The target was an NTP pyrophosphohydrolase from Actinomycetes, or possibly one domain of that enzyme, with the sequence: MMETEWAPALTINGETSYEAKHECKIGFERTLERMDGESLHSLVLWHYPADEEFASPDYLDQYLQCAGTAERLTIEFRYTRSDGTYVHFVLCREEPEGDETSAIHPRYPSIQVYPEDVWTAAEAAPIFDYYAREVMIPDWVLGREIEM

Its binding site spread across several β-strands, the adjoining loops and the C-terminal tail, and mixed acidic side chains with aromatic and aliphatic ones. A 93-residue minibinder met this surface through three helices, a long loop and parts of its own sheet. The starting design had the sequence: MSELEKLLEELMELRNSKTSRKVVKMSNPSDVVSSSDEVLVVNVDPSGGYSKERVPKSESRKRKRELRKEGGIVADAASSYAFYDILRKLIEQ

Backbone model:
């Protein structure tokens, strides 16, 4: 049982954060389908206490994020514990078979992914919808830790 | 290349060097024990100066809050893409 009522916030392209009421209402697929790596190239979905007047970045310590295009997205999840410690994951479809990586997008040339780390907007949408509502990752999703 | 461009490249390369191939289920993320207990906290002044410090993960949230109260643009090295996008905008000024 959650002790604090949380509201979803969305940060687009590192710009101002806002409450994601519309995106939650219609579903995240329509937002994710607009990702072209240019005018919309990154999304960060996070939560802040519902009784706050605005989304303070002090709460941007647990989040679900993606970058790339609607056809080729990386998804990452940071889980932060109450004591402030955390773990950070790249979400993946399955264990990597090979050693070869490639950049997710020219805008993020240092973000290297295995083929198993790549999602389409349609595949990412149920994960974002669930996280927005439940503040949890669906139990069928795998992840690989980034030790950071 | 500017100081901020060098910082951005450093941070992006750091995250690449630290990724694991071992998969886990996301159903119990609280049970995963990280192999690192420290994080690099980065504080950027809007005029282009910056500082870096290593901080225990359990203290990083409080430290970032302190630096933000002082007016800094603050993240840890594995921060959200929003921080990297902010750095790019500052570089382009």
């Amino acid at each position: 049982m959650m002790e604090t009522e949380w509201a979803p916030a969305l940060t687009i392209n590192g710009e101002t954060s806002y409450e994601a009421k519309h995106e939650c209402k219609i579903g995240f697929e329509r937002t994710l389908e607009r990702m072209d790596g240019e005018s919309l190239h990154s999304l960060v979905l996070w939560h802040y206490p519902a009784d706050e007047e605005f989304a303070s970045p002090d709460y941007l310590d647990q989040y679900l994020q993606c970058a790339g295009t609607a056809e080729r997205l990386t998804i990452e999840f940071r889980y932060t514990r109450s004591d402030g410690t955390y773990v950070h994951f790249v979400l993946c479809r399955e264990e990597p078979e090979g050693d070869e990586t490639s950049a997710i997008h020219p805008r993020y040339p240092s973000i290297q992914v295995y083929p198993e780390d790549v999602w389409t907007a349609a595949e990412a949408a149920p994960i974002f919808d669930y996280y927005a509502r439940e503040v949890m990752i669906p139990d069928w999703v795998l992840g690989r830790e980034i030790e950071m | 290349m500017s100081e901020l461009e060098k910082l951005l490249e450093e941070l992006m390369e750091l995250r690449n060097s630290k990724t694991s191939r071992k998969v886990v289920k996301m159903s119990n993320p609280s049970d995963v024990v990280s192999s690192s207990d420290e994080v690099l906290v980065v504080n950027v002044d809007p005029s282009g100066g910056y500082s870096k410090e290593r901080v225990p993960k359990s203290e990083s949230r409080k430290r970032k809050r302190e630096l933000r109260k002082e007016g800094g643009i603050v993240a840890d090295a594995a921060s959200s893409y929003a921080f990297y996008d902010i750095l790019r905008k500052l570089i382009e000024q």

All effects described here were computed at the binding interface of predicted structures, and neither structures nor outcomes were measured. Each mutant was made from, and compared with, the best design up to that point, termed the template.

The edit R68F, in the binder's second helix, replaced an arginine that lay against target P57 and formed a salt bridge with target D58. The mutant scored level with the template, which was retained. Phenylalanine kept the contact with P57 but could not pair with D58, suggesting that this salt bridge contributed little on balance.

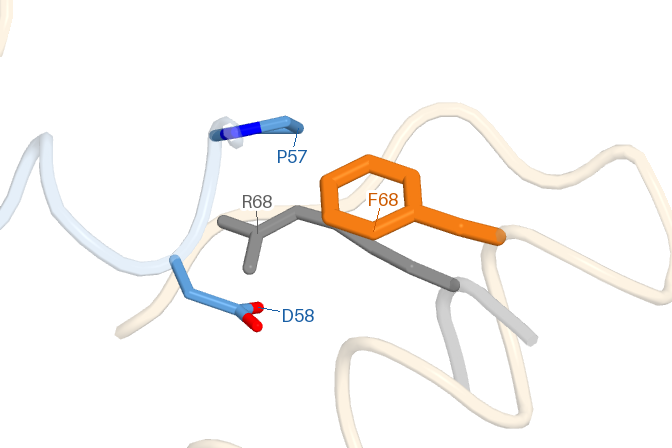
Binder edit R68F beside target P57 and D58, with the old side chain in gray, the new one in orange and target residues in blue. Each close-up shows one of several predicted models, with close polar atoms joined by dashes; the text follows the consensus of the predictions, so the two can differ.

In the third helix, Y81F removed the hydroxyl from a tyrosine that sat among target Q65, C66, A67, T74, E76 and I111 and hydrogen-bonded to E76. This edit was predicted to boost binding and was carried forward. Phenylalanine kept the same neighbours and the backbone hydrogen bond to Q65, while giving up the bond to E76. A buried hydroxyl must shed its water, and here its hydrogen bond may not have repaid that cost.

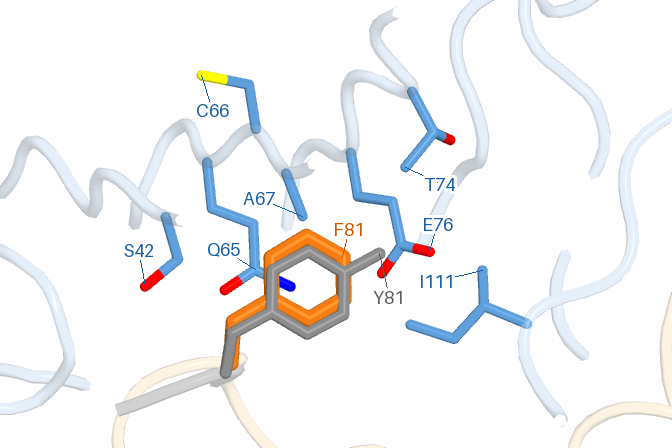
Binder edit Y81F among target Q65, C66, A67, T74, E76 and I111.

K18R exchanged one basic residue for another in the first helix, where the lysine touched target E147 and M148 and shared a main-chain hydrogen bond with E147. The modelled interaction was essentially unchanged, and the edit was set aside. Arginine reproduced these contacts, as might be expected where the hydrogen bond does not involve the side chain.

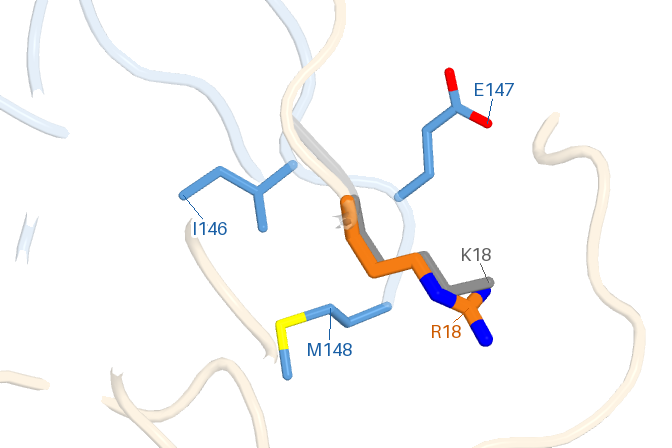
Binder edit K18R alongside target I146, E147 and M148.

R65Q neutralised a second-helix arginine that rested against target D58 and formed a salt bridge with it. The mutant was predicted to bind about as tightly as the template and was not adopted. Glutamine still touched D58 without the charge pairing, again suggesting that an individual salt bridge to this aspartate was dispensable.

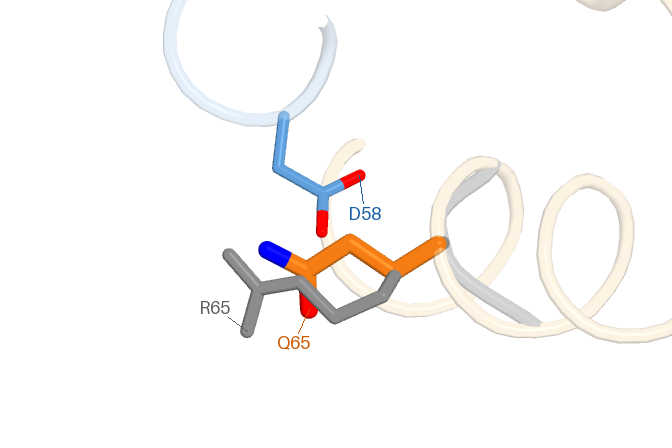
Binder edit R65Q next to target D58.

On the binder's first strand, V39Y put a large aromatic residue in place of a valine that only grazed target Y86 and M148. Predicted binding stayed much the same, so the template kept valine. Tyrosine reached target T85, Y86 and M148 and hydrogen-bonded to the backbone of Y86. However, binder K57 lost contacts with Y86 and M148, so the gains and losses may have cancelled.

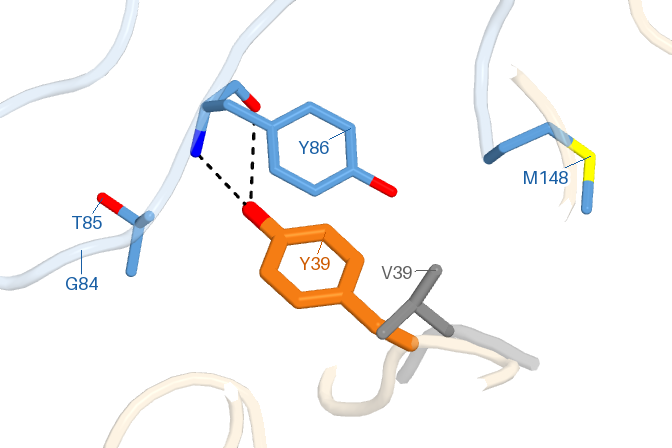
Binder edit V39Y near target G84, T85, Y86 and M148.

F81R introduced a charge where the binder's phenyl ring occupied the pocket formed by target Q65, C66, A67, T74, E76 and I111. The mutant scored far below the template and was discarded. Arginine formed a salt bridge with E76 and reached target Y108, but lost the contacts with Q65, C66 and T74, including the backbone hydrogen bond. The ion pair probably could not compensate for burying a charge and losing the fit of the ring.

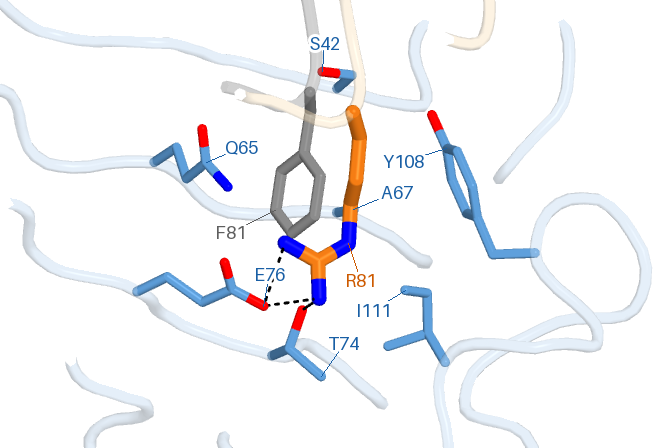
Binder edit F81R among target Q65, A67, T74, E76, Y108 and I111.

In the loop preceding the third helix, A78P replaced an alanine that touched target M148 and made backbone hydrogen bonds to target R78 and H88. The modelled interaction got stronger, and this mutant became the template, now Y81F/A78P. Proline kept the bond to R78, lost that to H88, and nestled against target H88, I146 and M148. Its ring probably helped by adding nonpolar contact, and may also have stiffened the loop in a suitable shape.

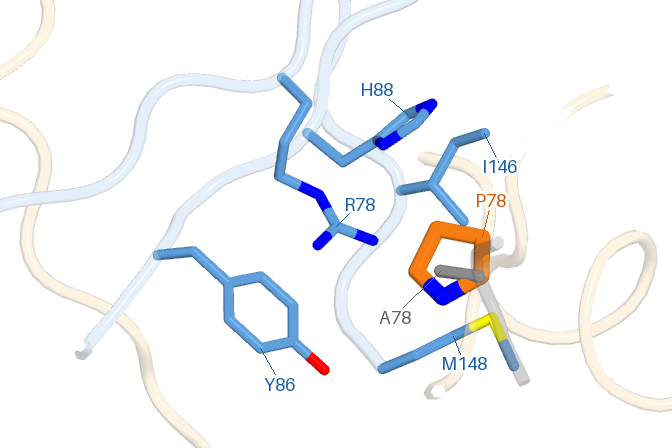
Binder edit A78P with target R78, Y86, H88, I146 and M148.

R88I placed a branched hydrophobic residue in the third helix, where the arginine had only brushed target R107. By the model, the mutant was about as likely to bind as the template, which stayed in place. Isoleucine leaned on target Y108 instead, apparently trading one marginal contact for another.

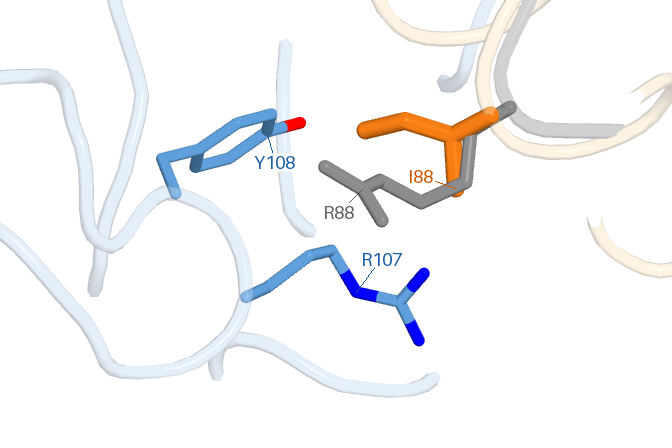
Binder edit R88I beside target R107 and Y108.

F81Q substituted a neutral amide for the binder ring lodged between target Q65, C66, A67, T74, E76 and I111. The edit was predicted to diminish binding greatly and was rejected. Glutamine retained the backbone bond to Q65 and touched target S42, A67 and Y108, but no longer lay against C66, T74, E76 or I111. Even without a charge, a smaller polar side chain seemed a poor match for this pocket.

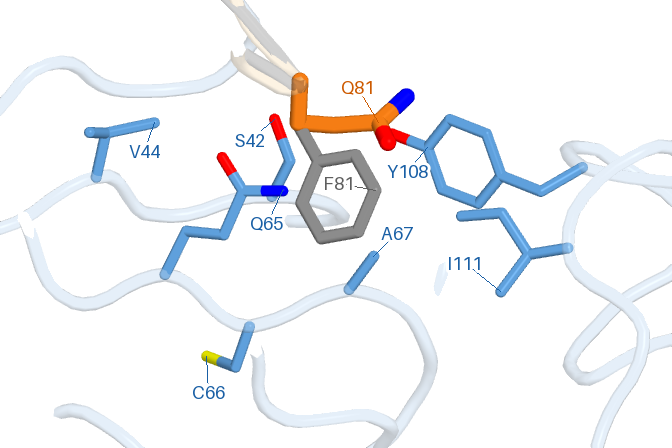
Binder edit F81Q among target S42, Q65, C66, A67, Y108 and I111.

In the first helix, N16L removed an amide that hydrogen-bonded to the backbone of target S110. The mutant scored on a par with the template and was not taken further. Leucine lay against target S110 and Q112, and this packing may have made up for the missing bond.

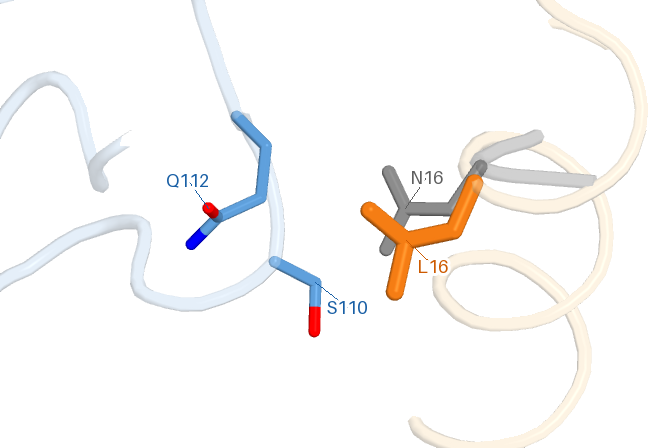
Binder edit N16L next to target S110 and Q112.

P78N changed the binder proline that contacted target H88, I146 and M148 and bonded through its backbone to target R78. The mutant was predicted to bind more weakly, so proline stayed. Asparagine preserved the backbone bond and the M148 contact and added a hydrogen bond to target Y86, but lost H88 and I146. Binder L14, R15 and K18 also lost contacts with the target's tail. Like the comparison with alanine, this pointed to a preference for a rigid, nonpolar residue.

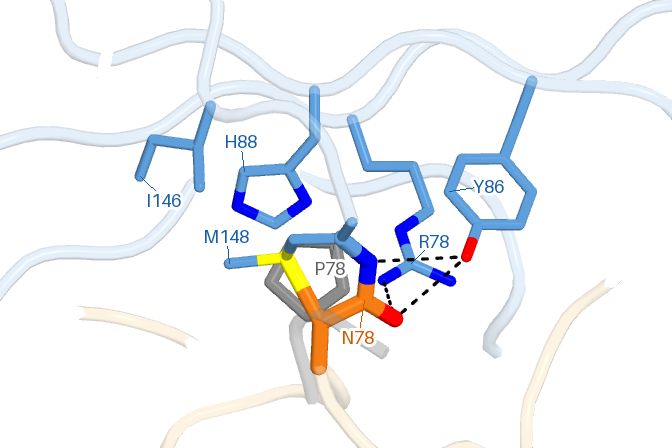
Binder edit P78N with target R78, Y86, H88, I146 and M148.

F81W enlarged the binder's aromatic ring in the pocket lined by target Q65, C66, A67, T74, E76 and I111. The modelled interaction held steady, and the template kept phenylalanine. Tryptophan lost T74 and E76 but reached target S42, V44, H105 and Y108 and hydrogen-bonded to the backbone of C66. The pocket thus appeared to accommodate aromatic rings of different sizes, without rewarding the extra bulk.

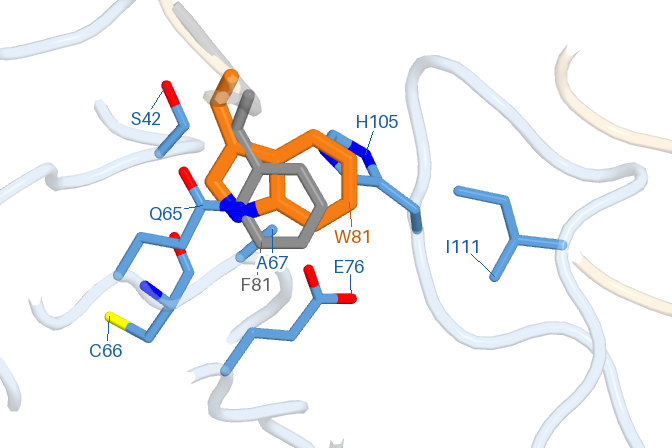
Binder edit F81W among target S42, Q65, C66, A67, E76, H105 and I111.

K18R was also made on the Y81F/A78P template, in which the lysine still touched target E147 and M148 and shared a main-chain bond with E147. There was no appreciable change in predicted binding, and lysine was retained. Arginine kept the main-chain bond and the M148 contact and added a hydrogen bond to the E147 backbone, which perhaps offered little advantage over bonding to water.

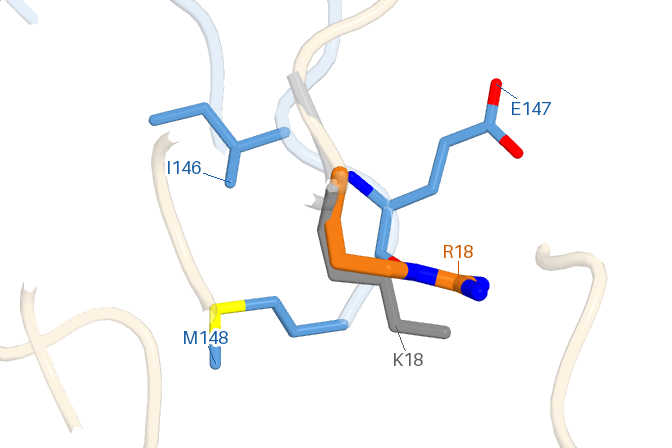
Binder edit K18R beside target I146, E147 and M148.

R68I shortened the second-helix side chain that contacted target P57 and paired with target D58. This mutant scored about the same as the template and did not replace it. Isoleucine settled against target D58 and Y59, while binder K64 gained contact with Y59 and no longer sat near the like charge of target R78. Together with R68F, this suggested that the position tolerated quite different side chains.

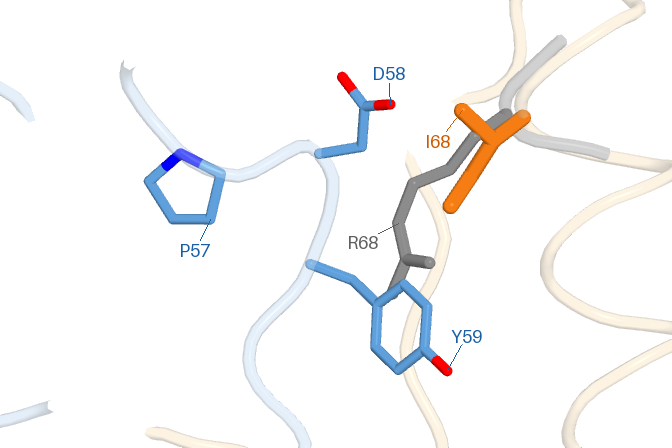
Binder edit R68I near target P57, D58 and Y59.

V39A trimmed the first-strand valine, which in this template rested on target Y86. The mutant was predicted to bind more tightly and became the template. Alanine still touched Y86, and binder S20 and S35 gained packing against target E147, as did binder S36 against target M148. Other contacts disappeared, including the hydrogen bond from S35 to E147. A smaller side chain may have let the binder's loop settle against the target's tail, but tyrosine had carried no penalty on an earlier template, and the contacts did not clearly explain the gain.

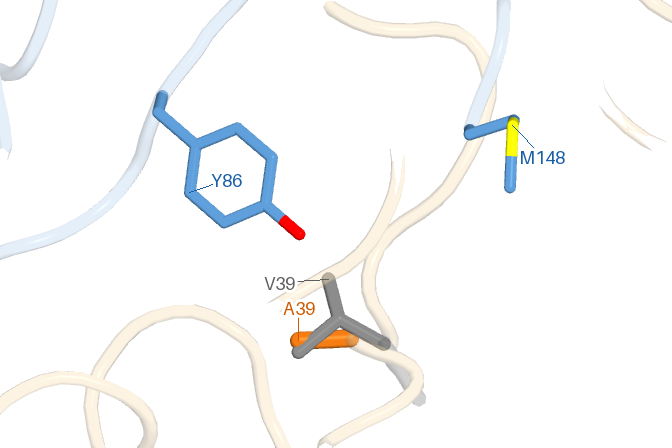
Binder edit V39A beside target Y86 and M148.

The best design overall was V39A/A78P/Y81F, which scored far above the starting design and had a confidently predicted interface. Its sequence was: MSELEKLLEELMELRNSKTSRKVVKMSNPSDVVSSSDEALVVNVDPSGGYSKERVPKSESRKRKRELRKEGGIVADAPSSFAFYDILRKLIEQ

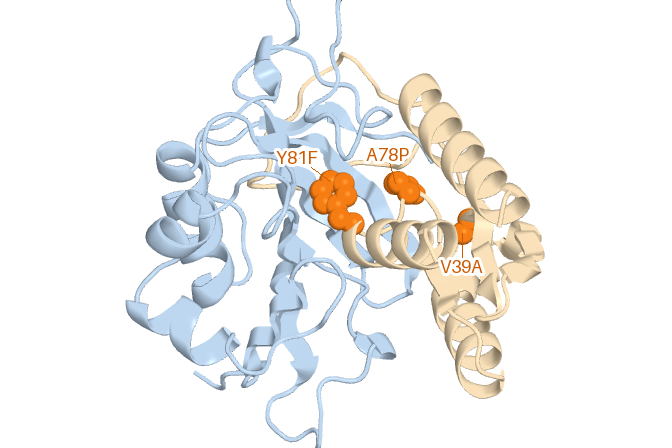
The whole final complex, with the target in pale blue, the binder in pale orange and the side chains changed by V39A/A78P/Y81F as orange spheres.

Taken together, the predictions favoured an aromatic residue at binder position 81, in the pocket around target Q65, C66, A67 and I111. Phenylalanine and tryptophan served about equally, and tyrosine less well. They also favoured proline at binder position 78, against target H88, I146 and M148, and alanine at binder position 39, beside target Y86. Binder positions 16, 18, 65, 68 and 88 were indifferent to the substitutions tried.

Much of the remaining interface was never edited, so its importance could only be inferred from the structures. Binder S20, V24 and M26 paired their backbones with target E145, G143 and V141, and M26 lay among the hydrophobic target residues F89, L91 and I137. Binder R15, R21 and D76 formed salt bridges with target E76, D99 and R78, respectively. Within this framework, the predictions favoured well-fitted nonpolar rings at binder positions 78 and 81. The substitutions to avoid were asparagine at 78 and, above all, arginine or glutamine at 81, since lost packing there went with weaker predicted binding even when a new hydrogen bond or salt bridge formed.